# Nanobody substitutions against a Bacillus cereus group 3D domain-containing protein

Target sequence: KEEVKVQEVAKPKEEVKVQEVAKPKEEVKVQEVVKPKEEVKVQEEKAQEIAKAKEEAKAQEIAKAKEEAKAKEEAKAQEIAKAKEEAKAREIAKAKEEEKAREIAKAKEEEKAREIAKAKEESKNNIQSAKRELTVVATAYTADPSENGTYGGRVLTAMGHDLTVNPNMRIIAVDPKVIPLGSKVWVEGYGEAIAGDTGSAIKGNRIDVLMGTKSKAMNWGRQTVKVKIL

Starting nanobody, numbered sequentially along the chain like the target: QVKLQESGGGLVQPGGSLRLSCASSVPVSTIHIMGWYRQAPGKQRELVAGILMGGATIYADSVKGRFTISRDDAKNTVFLQMNSLTTEDTAVYYCNARTGGHGDGEDYWGQGTQVTVSS

Structure prediction before any mutation:
Amino acid sequence: KEEVKVQEVAKPKEEVKVQEVAKPKEEVKVQEVVKPKEEVKVQEEKAQEIAKAKEEAKAQEIAKAKEEAKAKEEAKAQEIAKAKEEAKAREIAKAKEEEKAREIAKAKEEEKAREIAKAKEESKNNIQSAKRELTVVATAYTADPSENGTYGGRVLTAMGHDLTVNPNMRIIAVDPKVIPLGSKVWVEGYGEAIAGDTGSAIKGNRIDVLMGTKSKAMNWGRQTVKVKIL
Amino acid sequence: QVKLQESGGGLVQPGGSLRLSCASSVPVSTIHIMGWYRQAPGKQRELVAGILMGGATIYADSVKGRFTISRDDAKNTVFLQMNSLTTEDTAVYYCNARTGGHGDGEDYWGQGTQVTVSS
């Protein structure tokens, strides 16, 4: 509410000076009061007109204030409605983004499944055309430095694979006199692998399959399996 | 049981080259990894370069692009060609052979050869 006193206002600066004028010597002693009855009635009617005008002015001021309050209420309602519409639009956009993300994830999963299926079919064909087959005793090992020597802080296979960063590679340790280093092989129960490593105890028809964890290696245990050299 | 004999060390100016050799008493083609370590005064011995049974090579970051390790199976010898030498390369260089892969391999060491890069 800033109904500043209108009063300080604004007299036009140019109140032409009739100034001084206001000379009001009008200190005229007020004349006595006894007014004829007709003059009293006229003054009472003026007073009633003034009071009525003040009452109307007050009513107009109240009506103006009510109109302003209504306008503010309507503006606030419009602002709220706009905010609700924007929030609904954001929620719809978010839902569309989430649906698109789900579709992309599904497409990626389907593509991964197709790649896996293609790889399995190629592996099956390679296995059917294997050059040589043998039966070996297979144990398992991990890339843990306690099971392997390190070179510059790395666990390396005989062919240079870095098992420190790739502990889940499909690598087997072999006797190179039986299975040449670099051979692609299929190992029953393990899958396709590269004969990329050696070990002091891995001689003859014996291999060691690389597993990513000690628990997987322990679950593999010691077993007799077929190996096909592809 | 592996005996390693280094040669080729010496004094060289910065920017120069040296070629180290390491002769092995057993076929180098049967050794899991052979390579070179170096130790400067007051520092720990560090790997410089290695060559694996399958022929792959590894290098410390500080020597990549300047050093080349190679192997001659007929001579049972591993070489380290060192180019663009700096004073930071001054160290005793040791040949190493680790005979086994995973499991119980043994390390064998040469006596070391001094490389000094003077400025």

All structures and binding outcomes here were predicted by computation, and none was measured.

## Trial 1: Gly54Pro + Ile58Thr

Gly54Pro + Ile58Thr, both in CDR2, was predicted to weaken binding greatly, so the starting design remained the running best. Originally, binder Gly54 made a backbone hydrogen bond with target Ala158, and binder Ile58 lay against target Tyr151 and Leu156. The variant could not be placed reliably on the target. Proline lacks an amide hydrogen and threonine offers less hydrophobic surface, so either could have been responsible.

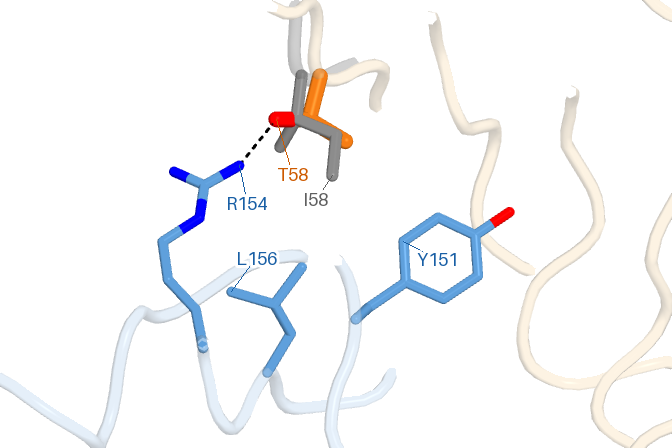
Ile58Thr is shown near target Tyr151, Arg154 and Leu156, with the old side chain in gray, the new one in orange and target residues in blue. In every panel, a dashed line is a polar contact in that particular model; some don't hold up in repeat predictions, and the text doesn't count them.

## Trial 2: His102Leu

His102Leu, in CDR3, left predicted affinity about level and was not kept. The histidine had touched target Tyr141, Asn148 and Asp208 and hydrogen-bonded to Asp208 and the Thr198 backbone. Leucine lost those bonds but packed against target Tyr141, Asn148, Val155 and Asp197, which may have compensated.

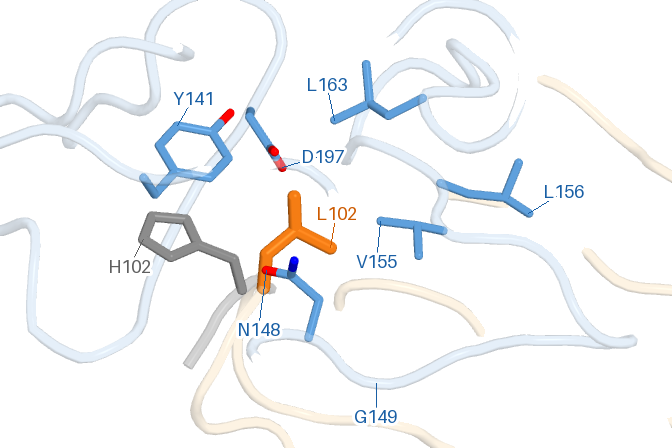
His102Leu is shown with target Tyr141, Asn148, Val155 and Asp197.

## Trial 3: His32Met + Gly101Ser

The modelled interaction got weaker with His32Met + Gly101Ser. In CDR1, His32 had hydrogen-bonded to the target's Leu156 backbone and rested on Thr157 and Ala158, whereas methionine reached only Ala158. In CDR3, serine added hydrogen bonds to target Asp197 and Thr198, but binder His102 lost its packing against Asn148 and Asp208. The losses apparently outweighed the new bonds, though neither substitution was tested alone.

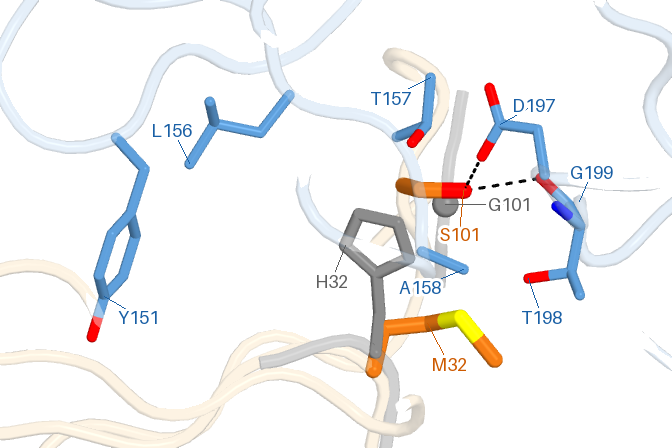
His32Met + Gly101Ser is shown with target Leu156, Thr157, Ala158, Asp197 and Thr198.

## Trial 4: Leu52Ile

Leu52Ile, in CDR2, was expected to hurt binding. Isoleucine retained leucine's contacts with target Leu156 and Ala158 and added Gly160, while binder Ile33 and Met53 also gained packing. These contacts did not explain the decline, although branching closer to the backbone may have suited the site less well.

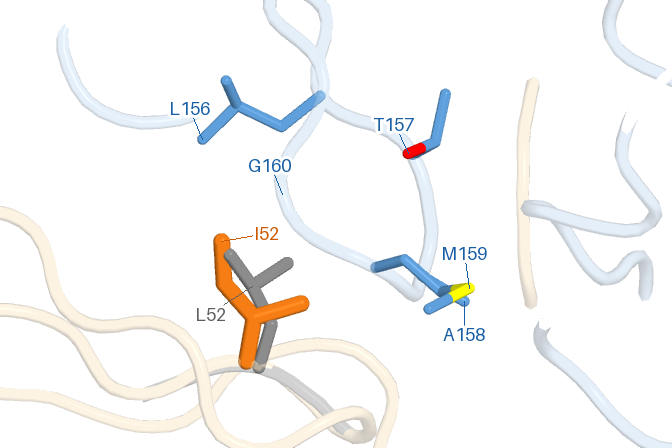
Leu52Ile is shown beside target Leu156, Ala158 and Gly160.

## Trial 5: His32Phe

Predicted affinity rose with His32Phe, which became the running best. Phenylalanine gave up the hydrogen bond to the target's Leu156 backbone but stayed against Thr157 and Ala158. A nonpolar ring is easier to bury than histidine, which plausibly made up for that bond and for the packing lost by binder Leu47 and His102.

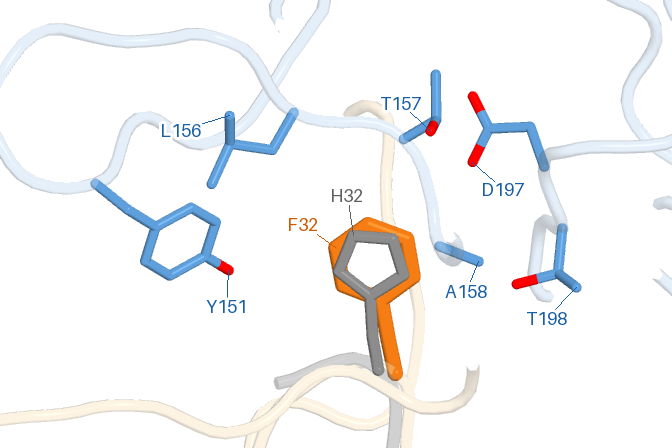
His32Phe is shown with target Tyr151, Leu156, Thr157 and Ala158.

## Trial 6: Leu52Phe

The predicted effect of Leu52Phe was negative. In the running best, binder Leu52 touched only target Leu156. The larger ring also reached Ala158 and Gly160, and binder Phe32 gained contact with target Tyr151. As with isoleucine, extra contacts brought no benefit, suggesting that leucine's shape mattered.

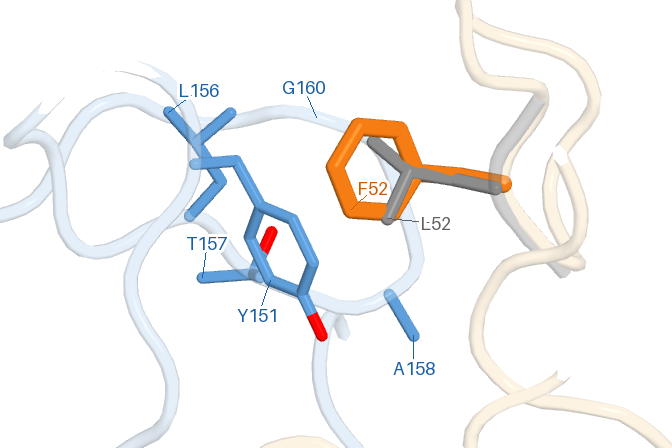
Leu52Phe is shown with target Leu156, Ala158 and Gly160.

## Trial 7: Arg98Ser

Arg98Ser, in CDR3, was predicted to strengthen binding and joined Phe32 in the running best. Arginine had hydrogen-bonded to target Tyr151. Serine did so too and also packed against it, as did binder Phe32. Removing a long, flexible, charged side chain may have let the tyrosine settle closer to the binder.

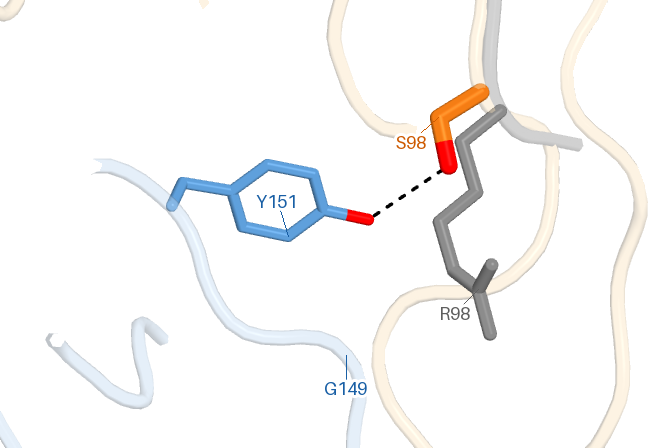
Arg98Ser is shown near target Gly149 and Tyr151.

## Trial 8: Ile33Phe + Gly105Val

With Ile33Phe + Gly105Val the modelled interaction got stronger, and both were carried into the running best. In CDR1, phenylalanine took over isoleucine's contact with target Tyr151, offering a broad ring to an aromatic partner. In CDR3, Gly105 had made no consistent contact, and valine only grazed target Asn148, Gly149 and Tyr151. Better ring packing or a stiffer loop could have helped, but the two were not separated.

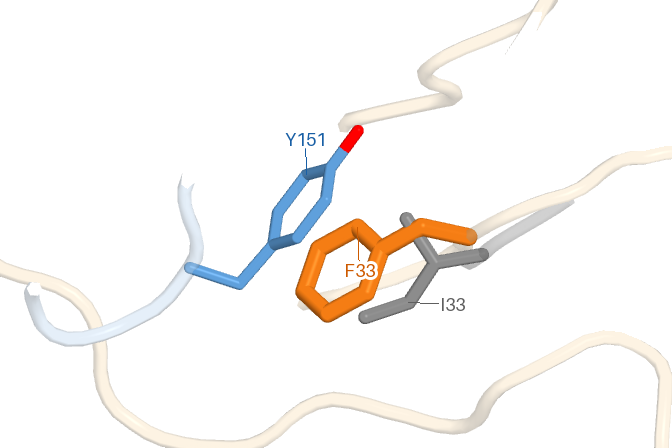
Ile33Phe is shown against target Tyr151.

## Trial 9: Gly54Ala

Gly54Ala made little difference to predicted binding, and glycine stayed. Alanine preserved the backbone hydrogen bond with target Ala158 and added contact with Met159, while binder framework residue Leu47 touched target Tyr151. There seemed to be room for a methyl group, but little to gain from it.

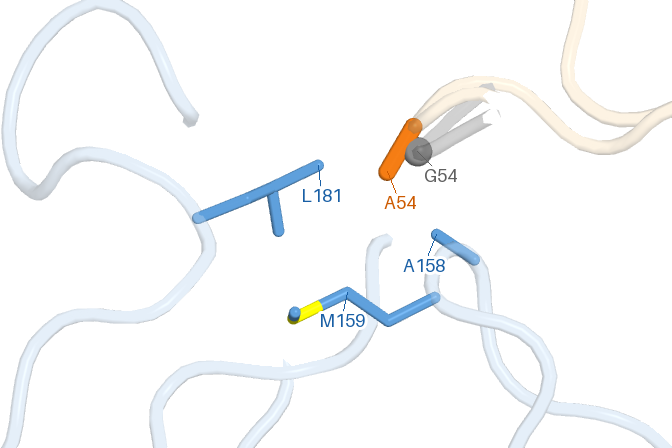
Gly54Ala is shown with target Ala158, Met159 and Leu181.

## Trial 10: Gly101Gln + His102Trp

Predicted affinity fell sharply with Gly101Gln + His102Trp. In the running best, binder Gly101 made a backbone hydrogen bond with target Gly149, while His102 packed against target Tyr141 and hydrogen-bonded to Asn148, Asp197 and Ser200. Glutamine only brushed the target, tryptophan retained just packing on Asn148, and binder Gly103 lost its backbone bond to target Glu147. Together, the larger side chains probably kept CDR3 from seating.

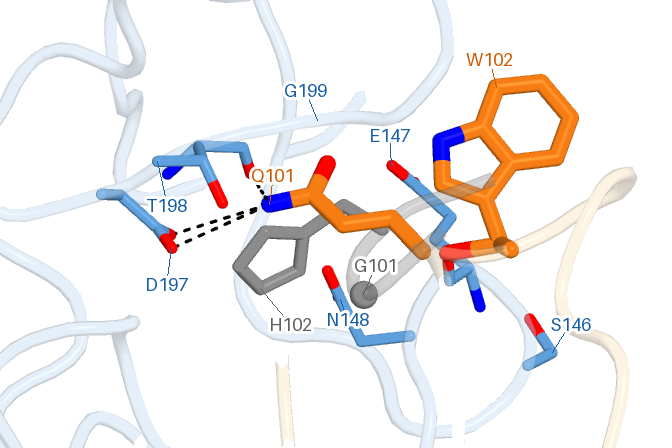
Gly101Gln + His102Trp is shown near target Glu147, Asn148 and Asp197, with the old binder laid onto the new pose.

## Trial 11: Gly101Leu + Asp104Gln

Gly101Leu + Asp104Gln was predicted to weaken binding. Leucine lost the backbone bond to target Gly149 and made only glancing contacts. Glutamine lost the bond from the binder's Asp104 backbone to target Ser200, with no lasting replacement. Binder His102 also traded its bond to the Ser200 backbone for one to Thr198, suggesting that either or both substitutions had shifted the loop.

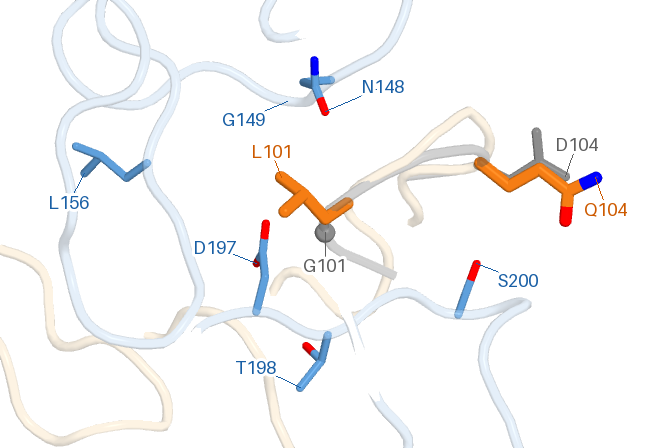
Gly101Leu + Asp104Gln is shown with target Asn148, Gly149 and Ser200.

## Trial 12: Gly101Tyr

On its own, Gly101Tyr was expected to hurt binding. Tyrosine lay against target Thr198 and Gly199, but the backbone bond to Gly149 disappeared, as did bonds from the backbones of binder His102 and Asp104 to target Ser200. Glycine's small size and flexibility probably allowed the loop to approach closely enough for those bonds.

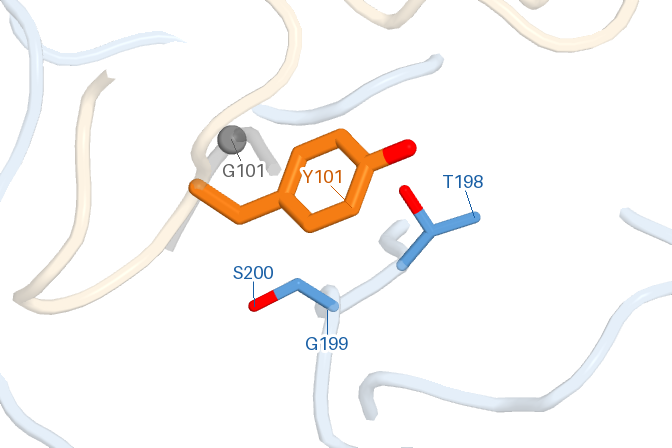
Gly101Tyr is shown with target Thr198, Gly199 and Ser200.

## Trial 13: His102Tyr

His102Tyr had a negative predicted effect. Tyrosine still touched target Tyr141, reached Glu147, Gly199 and Ile202, and hydrogen-bonded to Asp208 and the Thr198 and Ser200 backbones. However, it gave up histidine's bonds to target Asn148 and Asp197. The compact imidazole, able to donate and accept hydrogen bonds, may have fitted this polar site better.

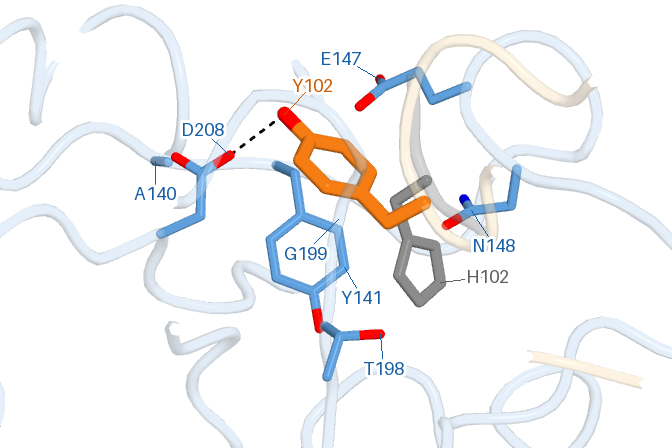
His102Tyr is shown with target Tyr141, Glu147, Asn148, Thr198 and Asp208.

## Trial 14: Gly54Asp + Gly101Arg

The modelled interaction became much weaker with Gly54Asp + Gly101Arg. Both positions kept their backbone bonds. Aspartate also touched target Met159, and arginine gained a hydrogen bond to target Asn148 and a salt bridge with Asp197. Meanwhile, binder Met53 lost contact with target Thr198, and binder His102 lost its bond to the Ser200 backbone. The contacts hardly explained so large a drop, though burying either charge could have been costly.

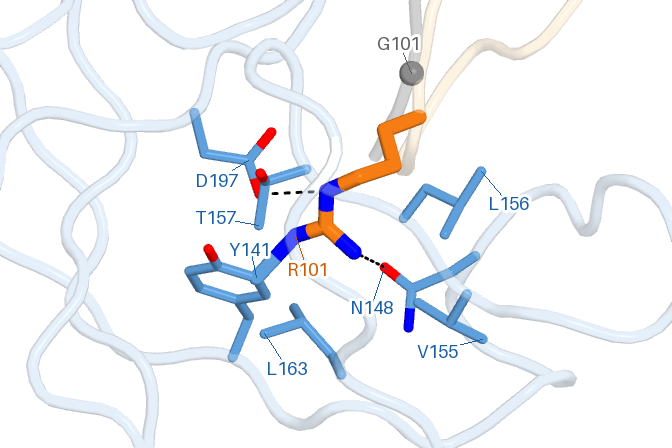
Gly101Arg is shown with target Tyr141, Asn148 and Asp197.

## Trial 15: Gly103Asp

Predicted binding was essentially unchanged by Gly103Asp, which was not adopted. Aspartate exchanged glycine's backbone bond with target Glu147 for hydrogen bonds to Ser200. Binder Gly101, His102 and Asp104 lost backbone bonds, while His102 gained others to target Gly149 and Thr198. The loop seemed to have found a comparable arrangement.

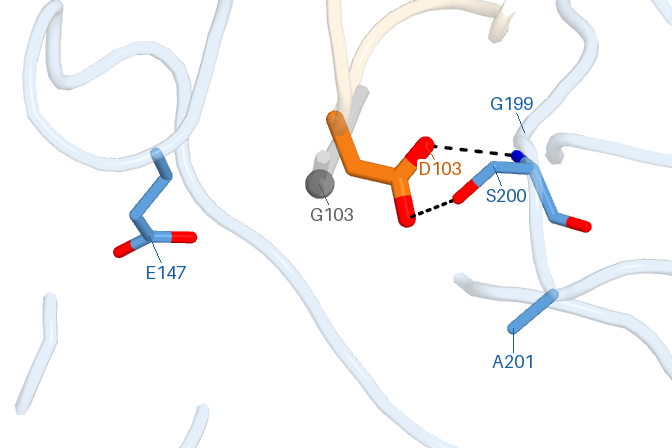
Gly103Asp is shown with target Glu147, Gly199 and Ser200.

## Trial 16: Ser98Ile + His102Leu

Ser98Ile + His102Leu was predicted to weaken binding greatly. Isoleucine still touched target Tyr151 but could not supply serine's hydrogen bond. Leucine contacted target Tyr141, Asp208 and the Thr198 backbone, losing the bonds to Asn148, Asp197 and Ser200. Binder Gly101 and Asp104 lost their backbone bonds too. Since His102Leu had been neutral in the starting design, the cause could have been Ser98Ile, a greater reliance on histidine in this background, or both.

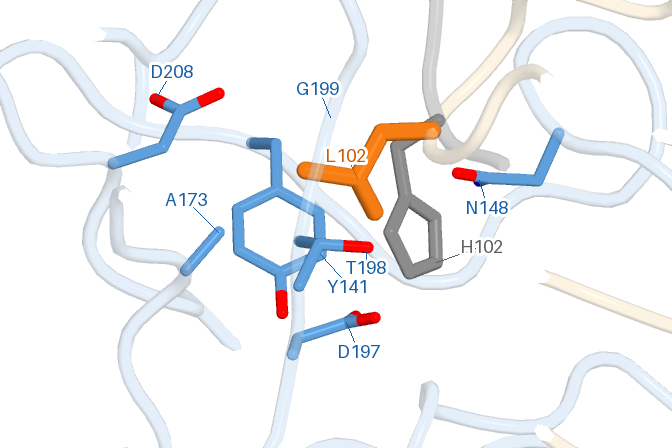
His102Leu is shown with target Tyr141, Asn148, Asp197, Thr198 and Asp208.

## The overall best design and what the target wants

The best design came from trial 8 and carried His32Phe + Ile33Phe + Arg98Ser + Gly105Val. Its predicted binding was far stronger than that of the start, and its interface was modelled with confidence.

Final sequence: QVKLQESGGGLVQPGGSLRLSCASSVPVSTIFFMGWYRQAPGKQRELVAGILMGGATIYADSVKGRFTISRDDAKNTVFLQMNSLTTEDTAVYYCNASTGGHGDVEDYWGQGTQVTVSS

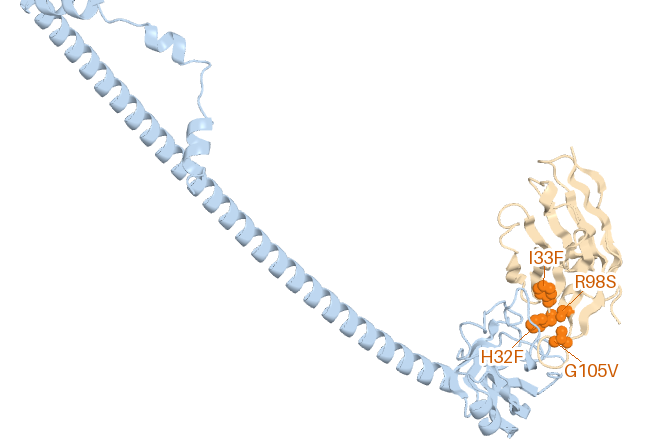
The final complex is shown with the target in pale blue, the binder in pale orange and the side chains that differ from the start as orange spheres.

The predictions favored surrounding target Tyr151 with hydrophobic side chains and a small hydrogen-bonding partner: binder Phe32, Phe33, Ile58 and Ser98. Phe32 also covered target Thr157 and Ala158. Support for Phe33 came only together with Val105.

In CDR2, they favored leucine at 52 against target Leu156, and glycine or alanine at 54 with its backbone bonded to Ala158. Binder Met53, never varied, rested on target Leu181 and Thr198.

In CDR3, they favored glycine at 101 and histidine at 102, with the loop's backbone bonded to target Glu147, Gly149 and Ser200, and the histidine engaging Tyr141, Asn148 and Asp197. Position 103 tolerated aspartate.

The changes to avoid, by these predictions, were isoleucine or phenylalanine at 52, tyrosine at 102, and probably any side chain at 101, although only tyrosine was tested there alone. Proline or aspartate at 54, threonine at 58, isoleucine at 98 and tryptophan at 102 remained suspect, each having appeared only in a pair that fared much worse.